Designing a minibinder for a ThiS family protein

How does a small helical protein grip a surface that is part grease, part charge and part bare backbone? This site on a ThiS family protein from Methanoregulaceae mixes all three: hydrophobic strands, nearby arginines and a glutamate, and a tail ending in two glycines.

Target sequence: MPGVREQGLNRVITVHIRAFARFRELFGDRFDLKVESPATVRSVMHEIGRRNVQGITELLDHEGNVKKSVIIMVNRERISGETRDDHPVSGEDEVALYPPVAGG

Starting binder: MYEKLRRNLDDLEIIFDLNRELPNGFLTPEEMRILRRESRRLQRRIRREVKKRGGDKRLETLQRRIDALMEDIDAFFAQ

Predicted complex (target, then binder):
Amino acid sequence: MPGVREQGLNRVITVHIRAFARFRELFGDRFDLKVESPATVRSVMHEIGRRNVQGITELLDHEGNVKKSVIIMVNRERISGETRDDHPVSGEDEVALYPPVAGG
Amino acid sequence: MYEKLRRNLDDLEIIFDLNRELPNGFLTPEEMRILRRESRRLQRRIRREVKKRGGDKRLETLQRRIDALMEDIDAFFAQ
């Protein structure tokens, strides 16, 4: 199965994460993630959640979708709307997550 | 209780600061109104806790922070 492993390694990209406020406390201020390409906001957020069980419940709803209230930026541009979670993420992109405006 | 109040305040401060640092339109008008509402709600709760637990320096610091944040938010809406 060497081709499968090489393809997996060749399809891994590095994404640069910034996390703020409660997410900084849960995941760390700044770190790199290795994620499989093609990557999306959804797949990046799921990989971030794996770093801390509490983070999963703060990022994802009970259906496994990224909470709509979480503010997400890719390369300093806010990604929002119905297609937010499917927005593509490329190698070396900066992805930032901020807490929602509503407390909780 | 202190940690929950502090976390909520940290969240609101960061979002307001982000909105000021980035081009107009980062937060929608609705989101800014929500921020104002939630900040006022938090302010009232912090003030209540300070009164209830007089002499708690950590809570007094949170009160100064939320009062300052509310002044900035109110100024934003007044312009």

All structures here are computed, and every effect on binding is a model's judgment of the interface, not a measurement. Each step edits the binder, starting from the best version so far, the working design, and is compared with it.

1. The edit is p.Ile15Leu, and predicted affinity improves greatly. On the binder's first helix, isoleucine rests against target Tyr98 and Pro99, while leucine meets Pro99 and Val101. Binder Glu31 also reaches target Val101, though binder Leu18 and Leu22 leave target Met73. Moving the side chain's branch outward may suit the tail better. Leu15 is carried forward.

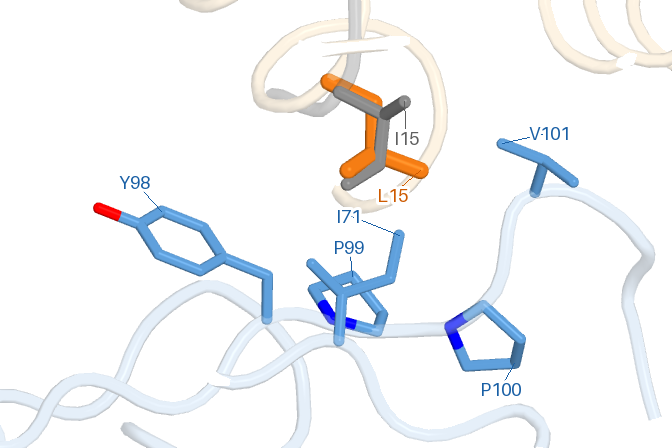
The p.Ile15Leu edit, old side chain gray and new orange, with target residues including Tyr98, Pro99 and Val101 in blue. These views use one predicted model apiece and draw its polar contacts as dashes; the discussion ignores those that don't recur across predictions.

2. As far as predicted binding goes, p.Arg7Glu + p.Leu27Phe is strongly detrimental. Binder Arg7, on the first helix, lies against target Glu25, and the binder's loop residue Leu27 against target Val101. The variant cannot be placed reliably, so charge repulsion and crowding are only possible explanations. Neither edit is kept.

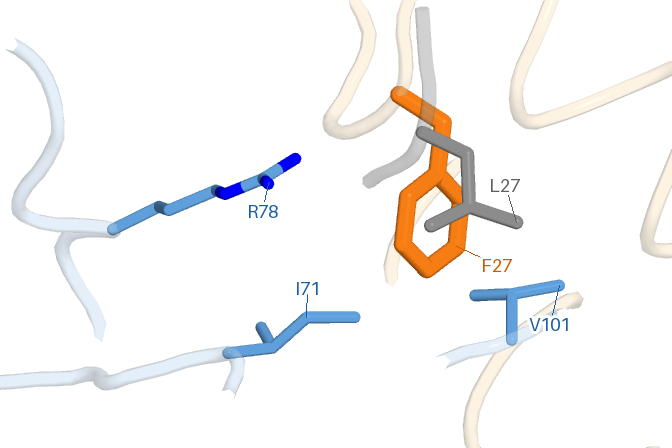
The p.Leu27Phe edit with target Ile71, Arg78 and Val101.

3. With p.Asp11Thr + p.Ile14Phe, we probably have a much worse binder, and the pair is dropped. On the first helix, Asp11 forms a salt bridge with target Arg22, hydrogen-bonds to its backbone and touches Pro99. Binder Ile14 meets target Phe20 and Pro99. No dependable arrangement emerges for the variant; lost charge, added bulk or both could be responsible.

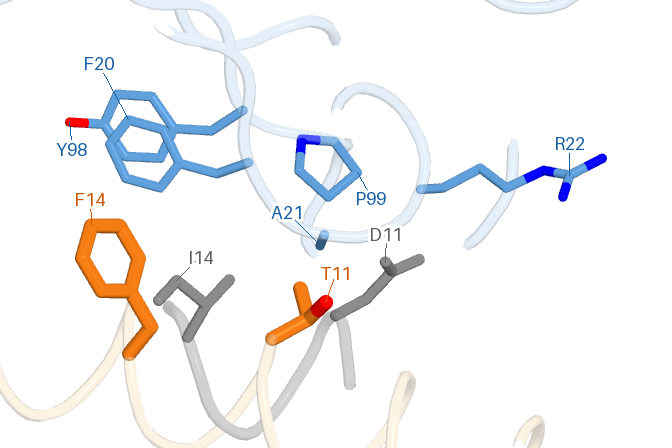
The p.Asp11Thr + p.Ile14Phe edits with target Phe20, Arg22 and Pro99.

4. Next is p.Lys4Glu + p.Asp11Asn, and computed affinity falls sharply. Binder position 4 makes no lasting contact either way. Asn11 resembles aspartate without its charge, and trades target Arg22 for a hydrogen bond to the Pro100 backbone. Binder Asn8 loses that arginine too, so weakened polar pairing plausibly contributes. The working design stands.

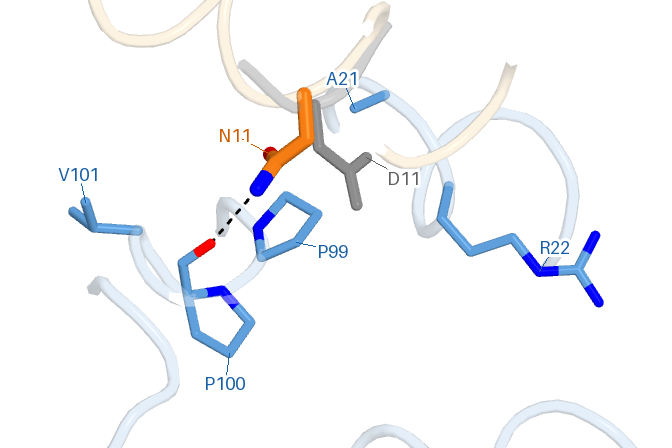
The p.Asp11Asn edit with target Arg22, Pro99 and Pro100.

5. For modelled binding, p.Ile14Thr + p.Glu38Ser is beneficial. The smaller Thr14 keeps target Phe20 and exchanges Pro99 for Ala21. On the second helix, Glu38 only leans on target Ala102, whereas Ser38 adds hydrogen bonds to the backbone of target Val101 and Ala102. A short hydroxyl seems suited to exposed backbone, though either edit could supply the gain. Both are kept.

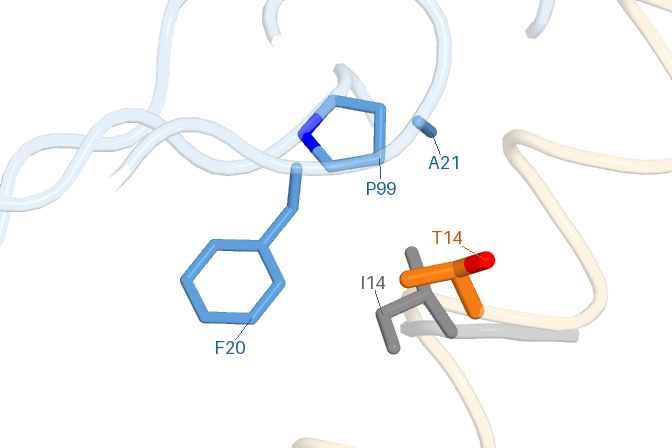
The p.Ile14Thr edit with target Phe20, Ala21 and Pro99.

6. The pair p.Leu35Tyr + p.Ser38Met is expected to bind far more weakly and is set aside. On the second helix, Leu35 grazes target Val101, near Ser38's bonds to the tail. Methionine lacks serine's hydroxyl, and both new residues are bulkier, but without a trustworthy complex the cause stays uncertain.

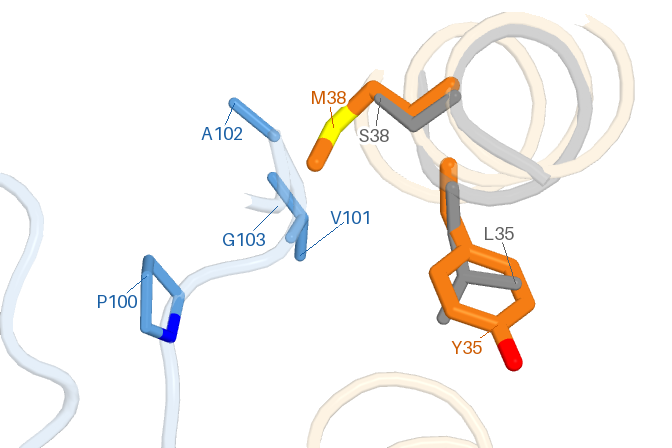
The p.Leu35Tyr + p.Ser38Met variant laid onto the earlier design's pose, with target Val101 and Ala102.

7. Now comes p.Asp11Thr + p.Leu12Lys, and predicted affinity drops steeply. Thr11 retains target Pro99 but loses Arg22, as does binder Asn8, while binder Arg7 ends up near that like charge. Binder position 12 only skims target Val101 and Gly103 before and after, making the missing carboxylate the likelier cause. Neither edit stays.

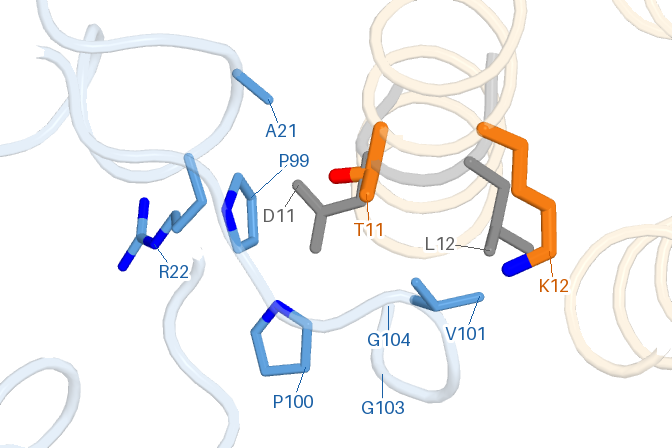
The p.Asp11Thr + p.Leu12Lys edits with target Arg22, Pro99, Val101 and Gly103.

8. In terms of computed binding, p.Leu12Gln + p.Glu31Asp is highly detrimental and is discarded. Gln12 remains at the fringe of the target's tail. On the second helix, Asp31 preserves glutamate's salt bridge to target Arg78 and its contact with Val101. Binder Leu27 slips off that valine, but the contacts hardly explain so large a loss.

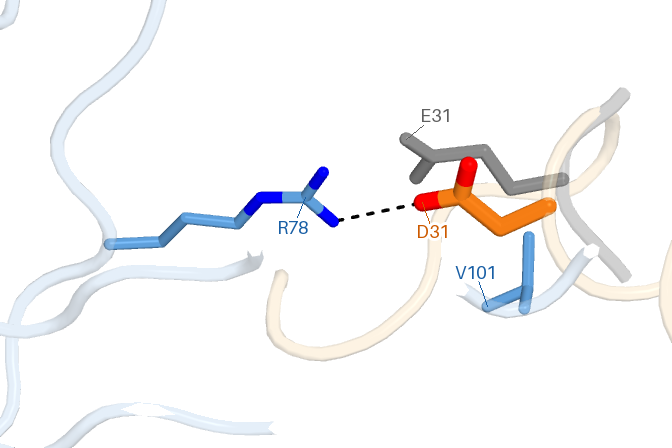
The p.Glu31Asp edit with target Arg78 and Val101.

9. With p.Phe26Glu + p.Ser38Leu, the prediction is a much poorer binder. In the binder's loop, Phe26 nestles against target Ile71, Arg78 and Tyr98, with a backbone hydrogen bond to Arg78. Glutamate would bring charge to a largely greasy patch, and Leu38 removes the hydroxyl facing the tail. Either might hurt, but the variant's placement is unresolved. Both are dropped.

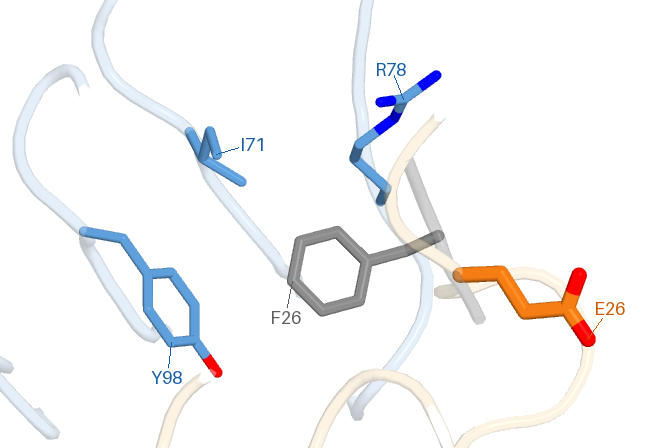
The p.Phe26Glu edit with target Ile71, Arg78 and Tyr98.

10. The edits are p.Leu12Tyr + p.Leu18Asp, and predicted affinity improves. Tyr12 turns a marginal contact into a hydrogen bond with the backbone of target Gly103. Further along the first helix, Leu18 touches target Phe20 and Tyr98; Asp18 gives up the former but hydrogen-bonds to the latter. Tyrosine's hydroxyl is a natural partner for a carboxylate, which may help here. Both edits join the working design.

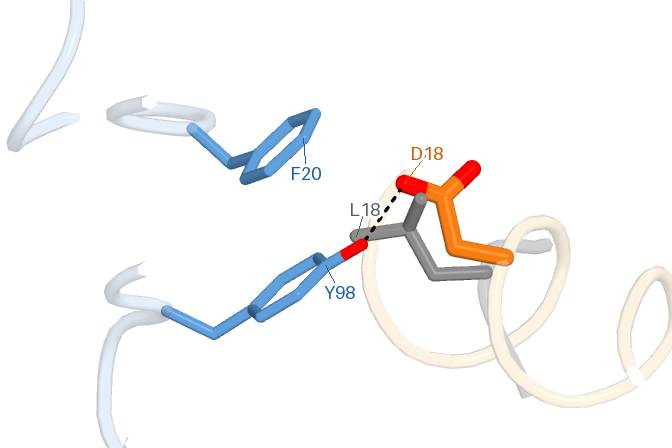
The p.Leu18Asp edit with target Phe20 and Tyr98.

11. As for modelled binding, p.Asn8Trp + p.Leu15Met is very harmful and is not kept. Trp8 forfeits asparagine's hydrogen bond to target Arg22 and finds no stable partner. Met15 keeps target Val101 but shifts from Tyr98 to Pro99. Binder Tyr12 and Ser38 lose hydrogen bonds to the tail, suggesting a disturbance beyond the edited positions.

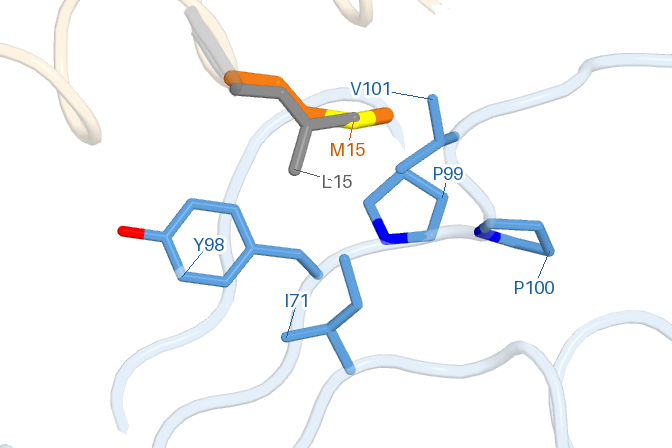
The p.Leu15Met edit with target Tyr98, Pro99 and Val101.

12. The pair p.Tyr12Lys + p.Leu22Asp is predicted to be roughly neutral. Lys12 bonds to the backbone of target Gly103 just as tyrosine does, so either donor may serve. Position 22, in the binder's loop, only brushes target Met73 and Arg76 in both forms. The working design is unchanged.

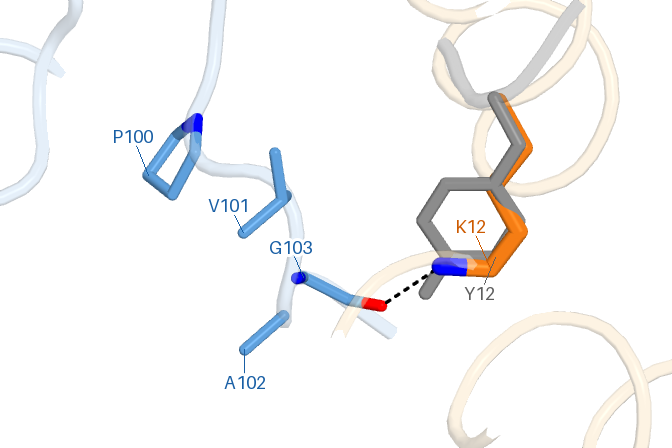
The p.Tyr12Lys edit with target Val101, Ala102 and Gly103.

13. Next is p.Arg6Tyr + p.Leu35Arg, and computed affinity worsens greatly. On the first helix, Arg6 forms a salt bridge with target Glu25, while binder Leu35 now sits against target Val101. The edits remove a charge pair and put charge beside a hydrophobic group. Either could matter, but the variant has no reliable bound model. Neither is retained.

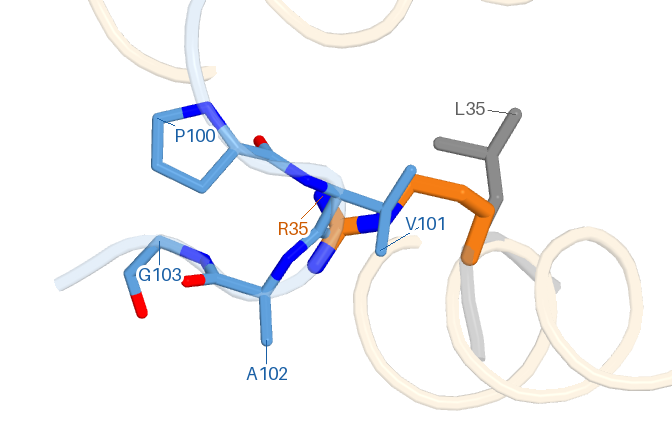
The p.Leu35Arg edit laid onto the earlier design's pose, with target Pro100 through Gly103.

14. For predicted binding, p.Asp18Leu is detrimental. Leucine still touches target Tyr98 but cannot hydrogen-bond to it, and binder Thr14 and Leu15 lose contact with that residue. This lone reversal isolates part of step 10 and suggests that a polar partner helps organize the packing around the target's tyrosine. Asp18 stays.

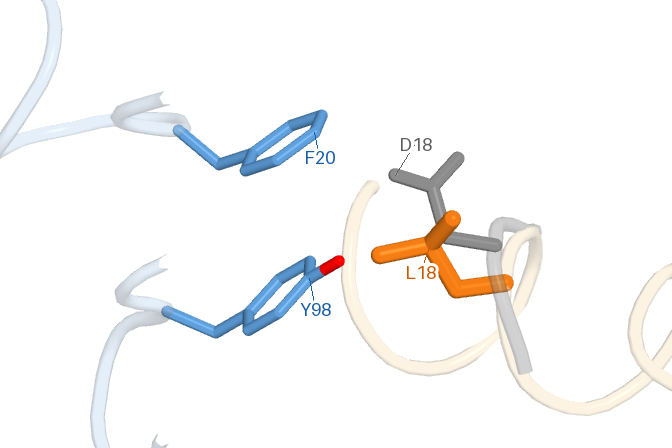
The p.Asp18Leu edit with target Phe20 and Tyr98.

15. With p.Tyr12Lys + p.Leu22Thr, expected binding is about the same. Lys12 again preserves the bond to target Gly103, and Thr22 gives up leucine's faint contact with target Met73 and Arg76. This loop position appears to contribute little. The working design remains as it is.

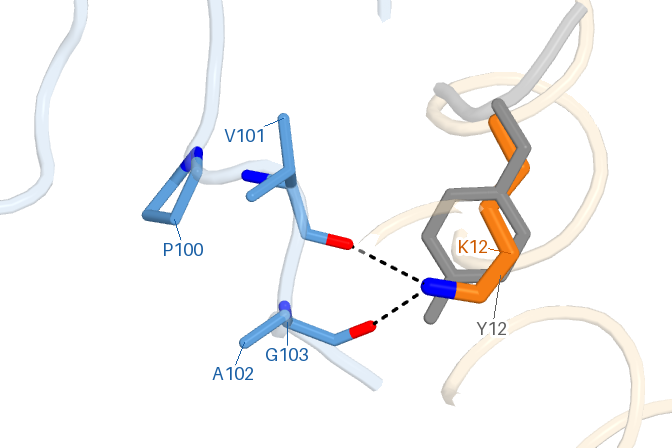
The p.Tyr12Lys edit with target Pro100 through Gly103.

16. Now comes p.Asp11Trp + p.Asp18Tyr, and modelled affinity falls a long way. Trp11 lies on target Ala21, Tyr98 and Pro99 but abandons Arg22. Tyr18 hydrogen-bonds to target Arg18 instead of Tyr98. Binder Arg6 and Arg7 also lose their salt bridges to target Glu25, so added aromatic contact apparently cannot replace the polar network. Both edits are dropped.

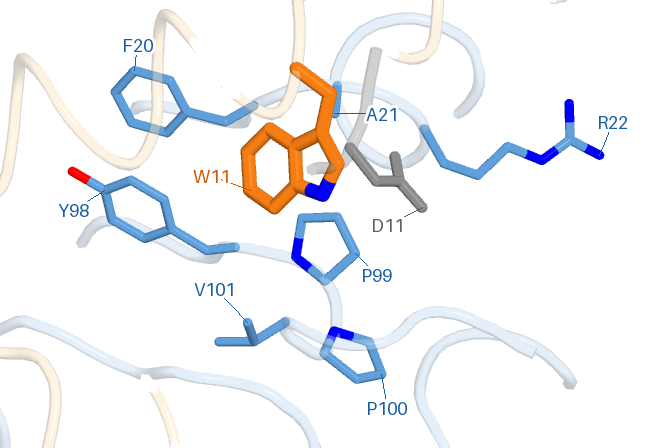
The p.Asp11Trp edit with target Ala21, Arg22, Tyr98 and Pro99.

17. As far as predicted binding goes, p.Asp11Gln is strongly detrimental. The longer, neutral Gln11 bonds to the backbone of target Pro100 instead of pairing with Arg22, and binder Asn8 and Tyr12 lose their hydrogen bonds. This single edit supports what every replacement here suggests: the site favors aspartate's short, charged side chain. Asp11 stays.

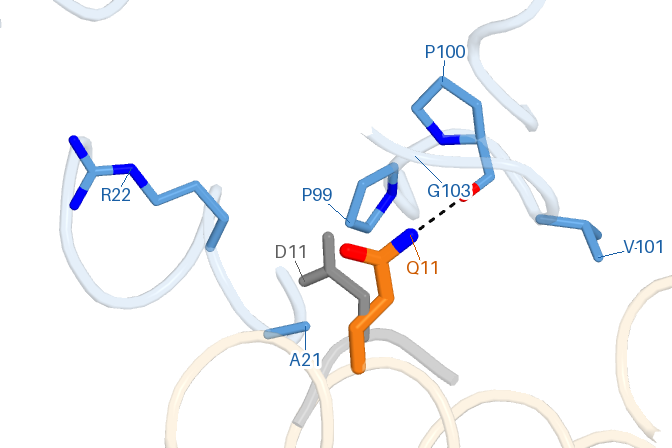
The p.Asp11Gln edit with target Arg22, Pro99 and Pro100.

The best design overall comes from step 10. It carries p.Leu12Tyr + p.Ile14Thr + p.Ile15Leu + p.Leu18Asp + p.Glu38Ser and is predicted to bind far better than the start, with a confidently modelled interface.

Final binder: MYEKLRRNLDDYETLFDDNRELPNGFLTPEEMRILRRSSRRLQRRIRREVKKRGGDKRLETLQRRIDALMEDIDAFFAQ

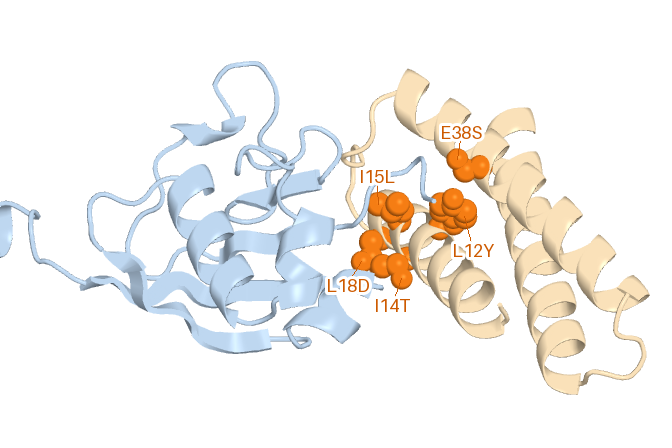
The final complex, target pale blue and binder pale orange, with side chains that differ from the start as orange spheres.

What does this target want? The predictions most directly favor three binder residues: Asp11 pairing with target Arg22, Leu15 against target Tyr98 and Val101, and Asp18 hydrogen-bonding to target Tyr98. Evidence from paired edits, which is less decisive, favors a compact Thr14 and hydrogen-bond donors for the tail's backbone: serine at binder position 38, and tyrosine or lysine at 12. Binder position 22 seems tolerant.

The favored design also keeps Phe26 on the target's hydrophobic strands, Leu27, Ile34 and Leu35 around target Val101, Arg6 and Arg7 opposite target Glu25, Asn8 at target Arg22, and Glu31 opposite target Arg78. The predictions argue against removing the charge at binder position 11 and, more tentatively, against bulky replacements beside the tail or charges in place of binder Phe26 and Leu35.